# Side-chain replacements in a minibinder against a Panagrolaimus DB domain-containing protein

The target was a Panagrolaimus protein containing the DB domain of unknown function, and the sequence used may be just one domain of it.

Target sequence: MNSKDQQPESSPPPNSTIIKIGTNKPNEYYTDEDFVDAMNYASNKFQVCCNRTYVSEVCLNSVCRYGLDVDYMRSALVTKCDMENILQFEGFILCSKQNMDNYNCCRSFGISHECCFEYMSKHVRNEPIRNPDKFFSQCLDVLKAISYCPILHF

Starting minibinder: MDKTEVQKKFFLILKAFHHIQQRLYKAKVDGPSKGFNKDEAIKQLKEILEEAKKLQENAKGIKNAEDLKENIKSLIKEIEKQLKEVE

All structures and binding outcomes described here were computed, not measured.

## Round 1: p.Glu78Asp

The predicted verdict on p.Glu78Asp was that binding worsened sharply. Glu78, in the binder's third helix, had rested against target Ser108. Aspartate keeps the charge but is one methylene shorter, so lost reach may have mattered. The variant could not be placed reliably on the target, and the starting design remained the incumbent.

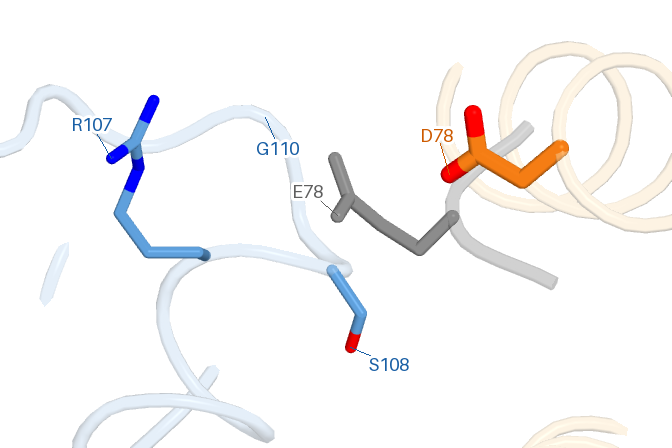
Close-up of p.Glu78Asp, with the old side chain in gray, the new one in orange, and target Arg107, Ser108 and Gly110 in blue. Only one of the repeated predictions is pictured each time, with dashes for its possible hydrogen bonds; the text counts only contacts that most of the models share.

## Round 2: p.Gln7Leu

Taken on its own, p.Gln7Leu appeared to disfavor predicted binding strongly. In the binder's first helix, Gln7 had lain against target Tyr148 and hydrogen-bonded both to it and to the backbone of target Gly67. Leucine can make neither bond, which suggested that this site needed a polar tip as well as bulk. No dependable binding arrangement emerged, and the replacement was dropped.

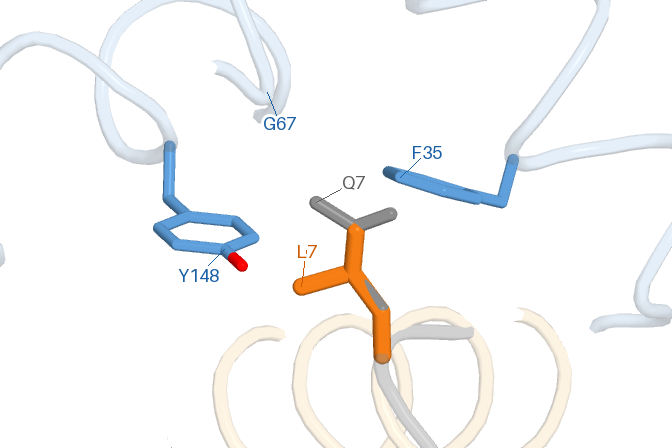
Close-up of p.Gln7Leu, laid onto the earlier design's pose, with target Phe35, Gly67 and Tyr148.

## Round 3: p.Phe11Ile/p.Asn71Gln

The bottom line on p.Phe11Ile/p.Asn71Gln was much poorer predicted binding. Phe11, in the first helix, had nestled among hydrophobic target residues Phe35, Ile151 and Leu152, while Asn71, in the third, had met target Phe109. The smaller, branched isoleucine may have underfilled its site, or the longer glutamine may have fitted badly. With the variant's placement uncertain, neither could be singled out, and both were discarded.

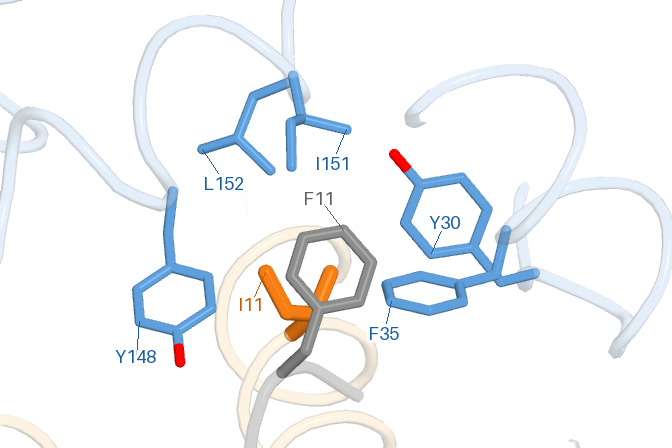
Close-up of p.Phe11Ile with target Tyr30, Phe35, Tyr148, Ile151 and Leu152.

## Round 4: p.Leu68Val/p.Glu70Asp

All told, the p.Leu68Val/p.Glu70Asp variant was predicted to bind more weakly. Both replacements shortened side chains in the third helix. Leu68 had grazed target Tyr148, a contact valine lost, while Asp70, like Glu70, only brushed target Lys144. Binder Leu12 gained contact with target Ile19. These small changes explained little, although valine and aspartate both suit helices less well than the residues they replaced. The incumbent stood.

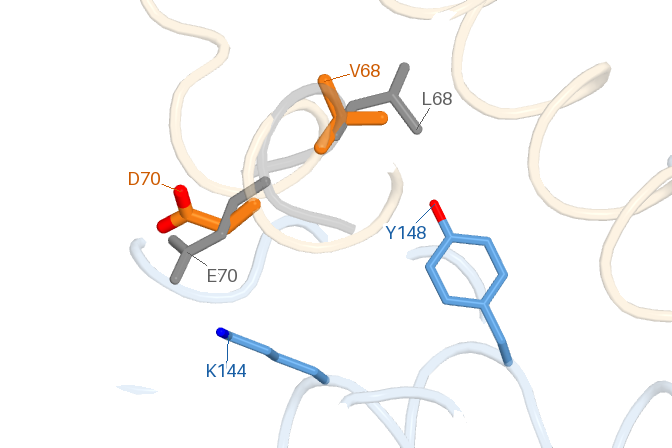
Close-up of p.Leu68Val/p.Glu70Asp with target Lys144 and Tyr148.

## Round 5: p.Lys8Arg/p.Glu78Tyr

The p.Lys8Arg/p.Glu78Tyr mutant was expected to bind more avidly than the incumbent. Arg8, in the first helix, kept lysine's contacts with target Asp32 and Phe35. Tyr78 lay against target Arg107 as well as Ser108, plausibly because its ring offered a broader surface than glutamate. A potentially repulsive approach between binder Lys81 and target Arg107 also disappeared. The credit could not be divided, and both replacements entered the new incumbent.

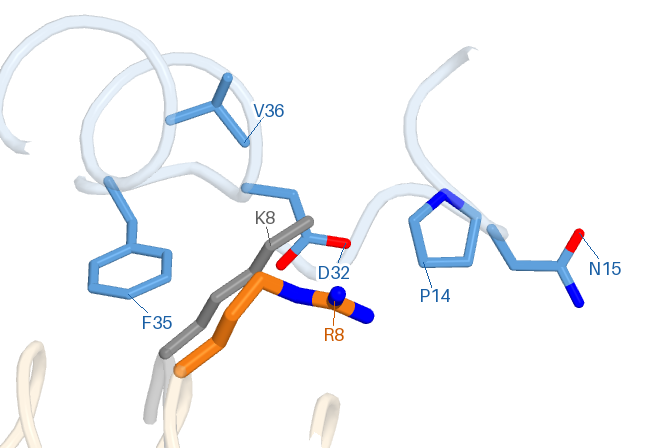
Close-up of p.Lys8Arg with target Asp32, Phe35 and Val36.

## Round 6: p.Glu70Ser

For p.Glu70Ser, predicted affinity was lower than the incumbent's. In the incumbent, binder Glu70 now formed a salt bridge with target Lys144. Serine offered only a hydrogen bond there, though binder Asn71 also came into contact with the lysine. Together with the aspartate variant, this hinted that a long acidic side chain best suited that positive charge. Glu70 was retained.

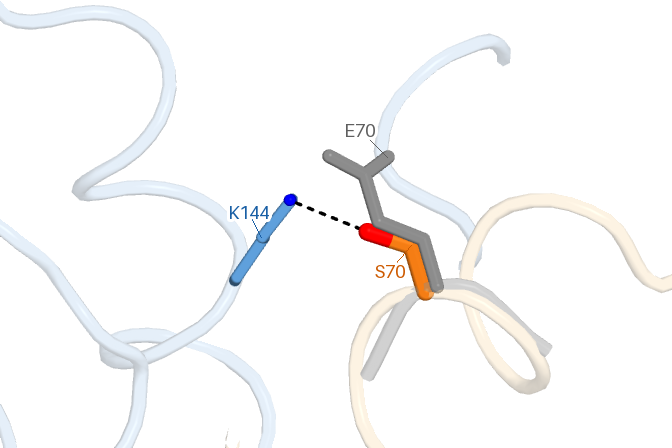
Close-up of p.Glu70Ser with target Lys144.

## Round 7: p.Ile13Leu

With p.Ile13Leu, the computed verdict was that binding worsened greatly. Neither isoleucine nor leucine at this first-helix position held a persistent contact with the target, so the contacts did not explain the result. Moving the side chain's branch point might have disturbed the binder's own packing. The replacement was not kept.

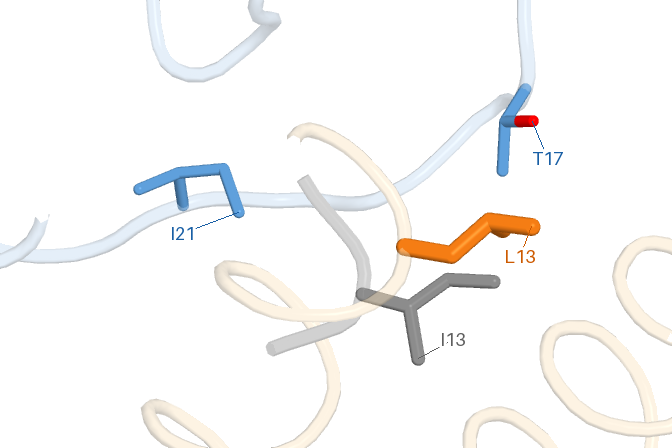
Close-up of p.Ile13Leu with target Thr17 and Ile21.

## Round 8: p.Thr4Leu

By itself, p.Thr4Leu appeared to favor binding in the predictions. Position 4, near the start of the first helix, made no lasting target contact before or after, and binder Ala16 actually lost a contact with target Ile21. The interface thus offered no explanation, although leucine's greater helix propensity may have helped. Leu4 was carried forward.

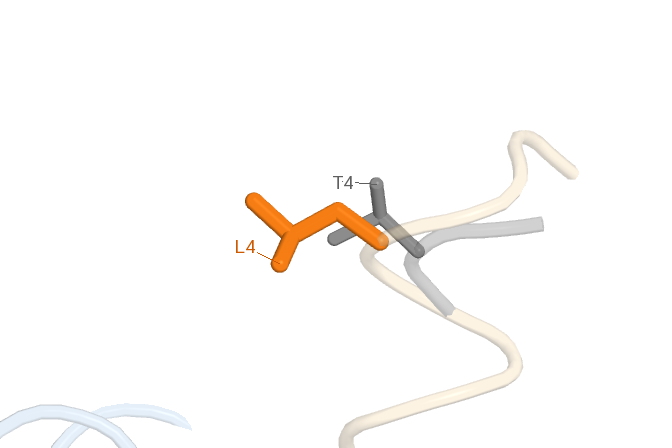
Close-up of p.Thr4Leu, with no target residue near enough to be drawn.

## Round 9: p.Tyr25Gln/p.Gln44Asn

For p.Tyr25Gln/p.Gln44Asn, the bottom line was improved predicted binding. Position 25, in the first helix, had no stable target contact with either residue. In the second helix, Gln44 had skimmed target Ile21, Gly22 and Thr23, whereas the shorter Asn44 settled against Ile21.

Farther away, target Asp32 gained a backbone hydrogen bond from binder Arg8, a salt bridge with binder Lys9 and contact with binder Leu12. The pair may therefore have seated the first helix more closely, and both replacements joined the incumbent.

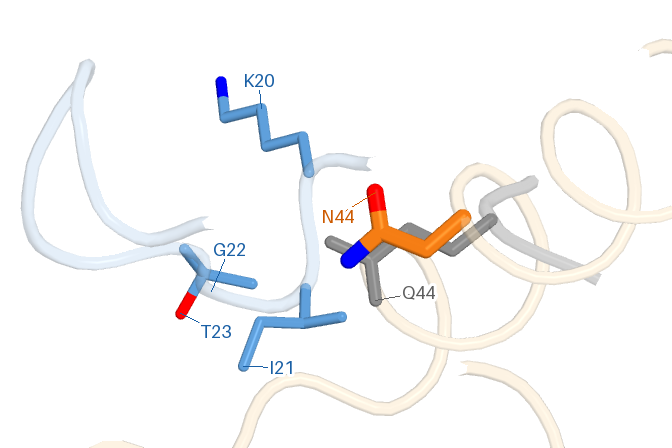
Close-up of p.Gln44Asn with target Lys20, Ile21, Gly22 and Thr23.

## Round 10: p.His19Glu/p.Lys34Glu

Overall, the p.His19Glu/p.Lys34Glu variant was predicted to bind about as well as the incumbent. His19, in the first helix, had touched target Ile21 and Tyr30 and hydrogen-bonded to the latter. Glutamate kept none of this, and loop position 34 engaged the target in neither form.

Binder Arg8 also lost its hydrogen bond to the target Asp32 backbone, and binder Lys9 lost its links to target Thr17 and Asp32. The contacts did not explain why these losses cost so little. The incumbent stayed.

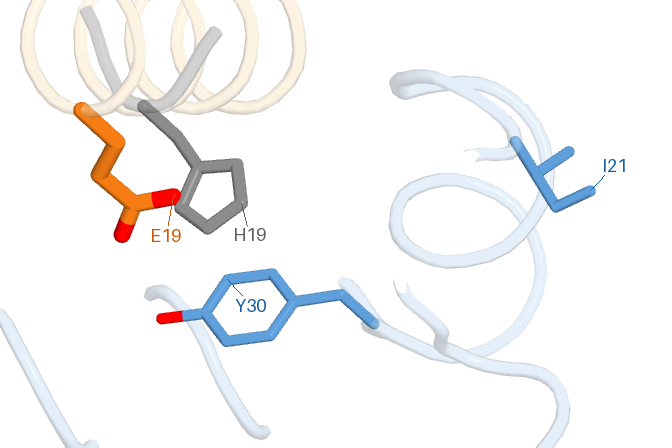
Close-up of p.His19Glu with target Ile21 and Tyr30.

## Round 11: p.Ile48Leu/p.Asn71His

The p.Ile48Leu/p.Asn71His mutant was expected to bind less avidly than the incumbent. Ile48, in the second helix, had sat against target Ile19, which leucine scarcely reached. His71 kept asparagine's contact with target Phe109 and added target Lys144 and Tyr148, while binder Ala16 gained target Ile21.

However, the Arg8 backbone hydrogen bond and the Lys9 salt bridge to target Asp32 were lost, as was binder Leu12's contact with target Thr17. The added contacts apparently did not compensate, and neither replacement was kept.

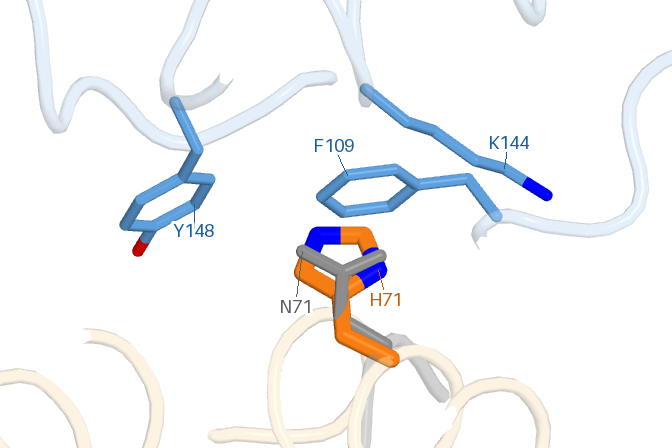
Close-up of p.Asn71His with target Phe109, Lys144 and Tyr148.

## Round 12: p.Arg8Ala/p.Ser74Asn

Computed affinity for p.Arg8Ala/p.Ser74Asn was far lower than the incumbent's. Alanine still touched target Asp32 and Phe35 but lacked arginine's salt bridge and backbone hydrogen bond to Asp32. Binder Leu12 also lost target Thr31 and Asp32, and binder Ala16 lost target Ile19.

In the third helix, Asn74 preserved serine's contact and backbone hydrogen bond with target Phe109 and added target Gly110, while binder Tyr78 gained a bond to the target Arg107 backbone. Losing arginine was thus the likelier cause, though this pair could not establish it. Both replacements were rejected.

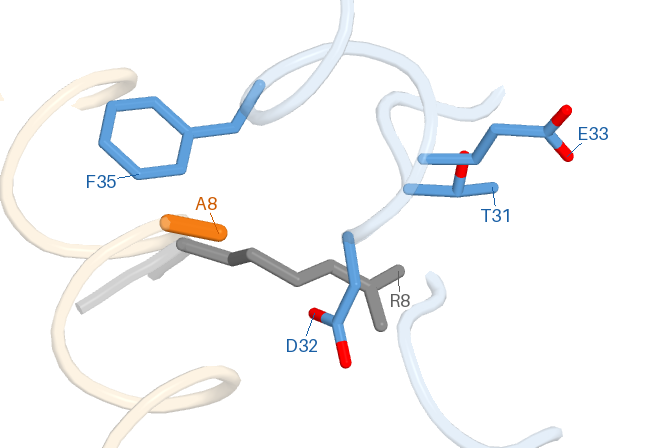
Close-up of p.Arg8Ala with target Thr31, Asp32, Glu33 and Phe35.

## Round 13: p.Lys3Gln/p.Phe11Met

The verdict on p.Lys3Gln/p.Phe11Met was that predicted binding worsened markedly. Lys3, early in the first helix, had formed a salt bridge with target Asp69, which neutral glutamine cannot do. Methionine, though hydrophobic, lacks the flat ring that Phe11 had set against target Phe35, Ile151 and Leu152. Either loss could have mattered. The modelled complex was too uncertain to interpret, and the incumbent remained.

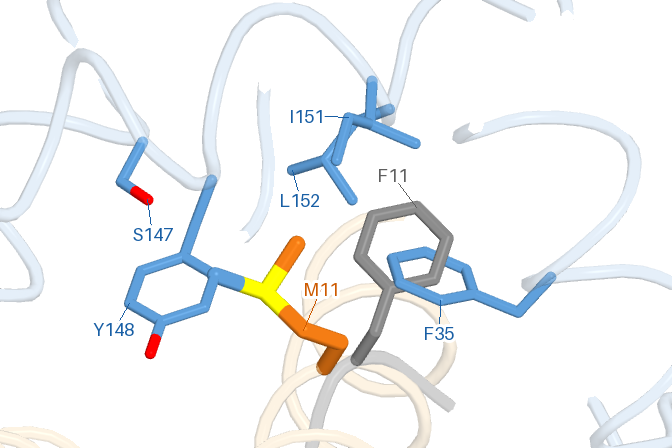
Close-up of p.Phe11Met with target Phe35, Tyr148, Ile151 and Leu152.

## Round 14: p.His19Glu/p.Asp67Glu

Taken together, p.His19Glu/p.Asp67Glu appeared to disfavor modelled binding. Glu19 again gave up histidine's contacts with target Ile21 and Tyr30. In the third helix, Asp67 had touched target Val70 and hydrogen-bonded to its backbone, despite the nearby negative charges of target Asp69 and Asp71. Glu67 kept these interactions, pressed against Asp69 and also bonded to the Asp71 backbone.

The binder shifted, shedding the same Arg8 and Lys9 bonds as in round 10. Since Glu19 had been tolerated then, suspicion fell on extending an acid into an acidic patch, although Glu34 could have masked a cost in that round. The pair was dropped.

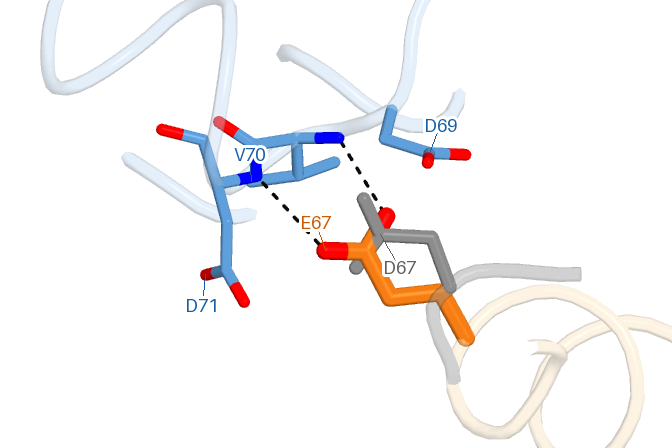
Close-up of p.Asp67Glu with target Asp69, Val70 and Asp71.

## Round 15: p.Leu14Lys/p.Gly35Tyr

The net result of p.Leu14Lys/p.Gly35Tyr was far poorer predicted binding. Leu14, in the first helix, had fitted against target Cys105, Phe109 and Leu152, nonpolar surroundings ill suited to lysine's charge. Binder Gly35 had only glanced against target Asn24, but a bulky tyrosine could have strained its loop. No trustworthy placement was found to distinguish these explanations, and neither replacement survived.

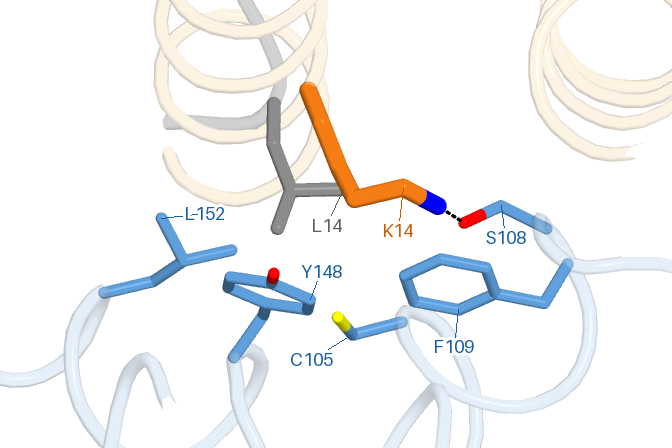
Close-up of p.Leu14Lys with target Cys105, Ser108, Phe109, Tyr148 and Leu152.

## Round 16: p.Arg8Asn

All told, the p.Arg8Asn variant was predicted to bind much more weakly. Short, neutral asparagine still touched target Phe35 but lost all of arginine's interactions with target Asp32. The binder moved, Lys9 released target Thr17 and Asp32, and Leu12 exchanged target Thr17 for Ile21. Binder Tyr78 gained a hydrogen bond to the target Arg107 backbone.

This lone replacement agreed with the alanine variant in suggesting that a long, positive side chain at position 8 anchored the first helix. Arg8 was retained.

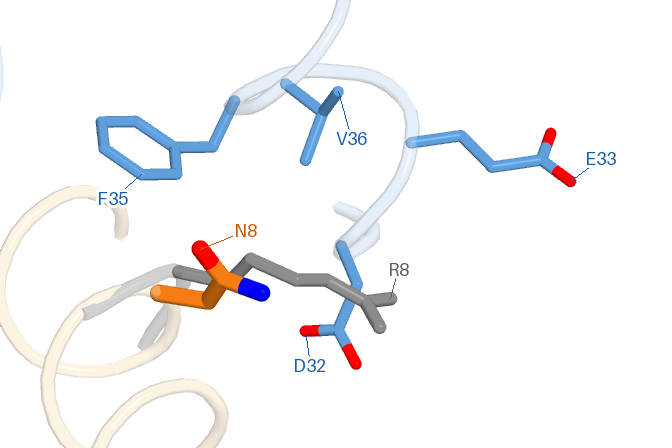
Close-up of p.Arg8Asn with target Asp32, Glu33, Phe35 and Val36.

## The resulting design

The best design was the incumbent from round 9, carrying p.Thr4Leu/p.Lys8Arg/p.Tyr25Gln/p.Gln44Asn/p.Glu78Tyr. It was predicted to bind far better than the starting design, and its interface was modelled with confidence.

Final minibinder: MDKLEVQRKFFLILKAFHHIQQRLQKAKVDGPSKGFNKDEAIKNLKEILEEAKKLQENAKGIKNAEDLKENIKSLIKYIEKQLKEVE

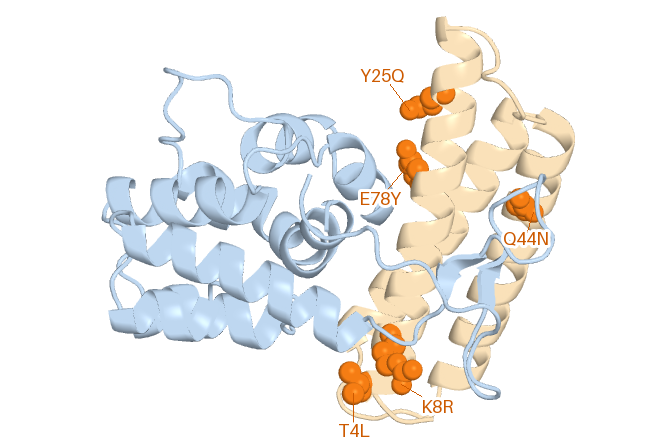
The whole final complex, with the target in pale blue, the binder in pale orange, and side chains that differ from the start as orange spheres.

## What the predictions favored for this target

The binder's first helix carried most of the interface. The predictions favored a long, basic residue at position 8 facing target Asp32, and a hydrogen-bonding glutamine at position 7 between target Gly67 and Tyr148. Binder Phe10, Phe11 and Leu14 covered the hydrophobic surface formed by target Phe35, Phe109, Tyr148, Ile151 and Leu152, and binder Lys3 paired with target Asp69. Support for keeping Lys3, Phe11 and Leu14 came only from paired replacements, and Phe10 was untested.

In the third helix, the predictions favored a long acid at position 70 opposite target Lys144. The best design also placed an aromatic ring at position 78 against target Arg107 and Ser108, while Asn44 and Ile48 in the second helix met target Ile21 and Ile19. Away from the target, leucine was preferred to threonine at position 4.

The predictions argued against short, neutral residues at position 8, leucine at 7 or 13, serine at 70 and aspartate at 78. More tentatively, they disfavored a charge at 14, loss of the ring at 11, larger residues at 71 and a longer acid at 67. Neither chemical similarity nor additional contacts guaranteed that a replacement would preserve predicted binding.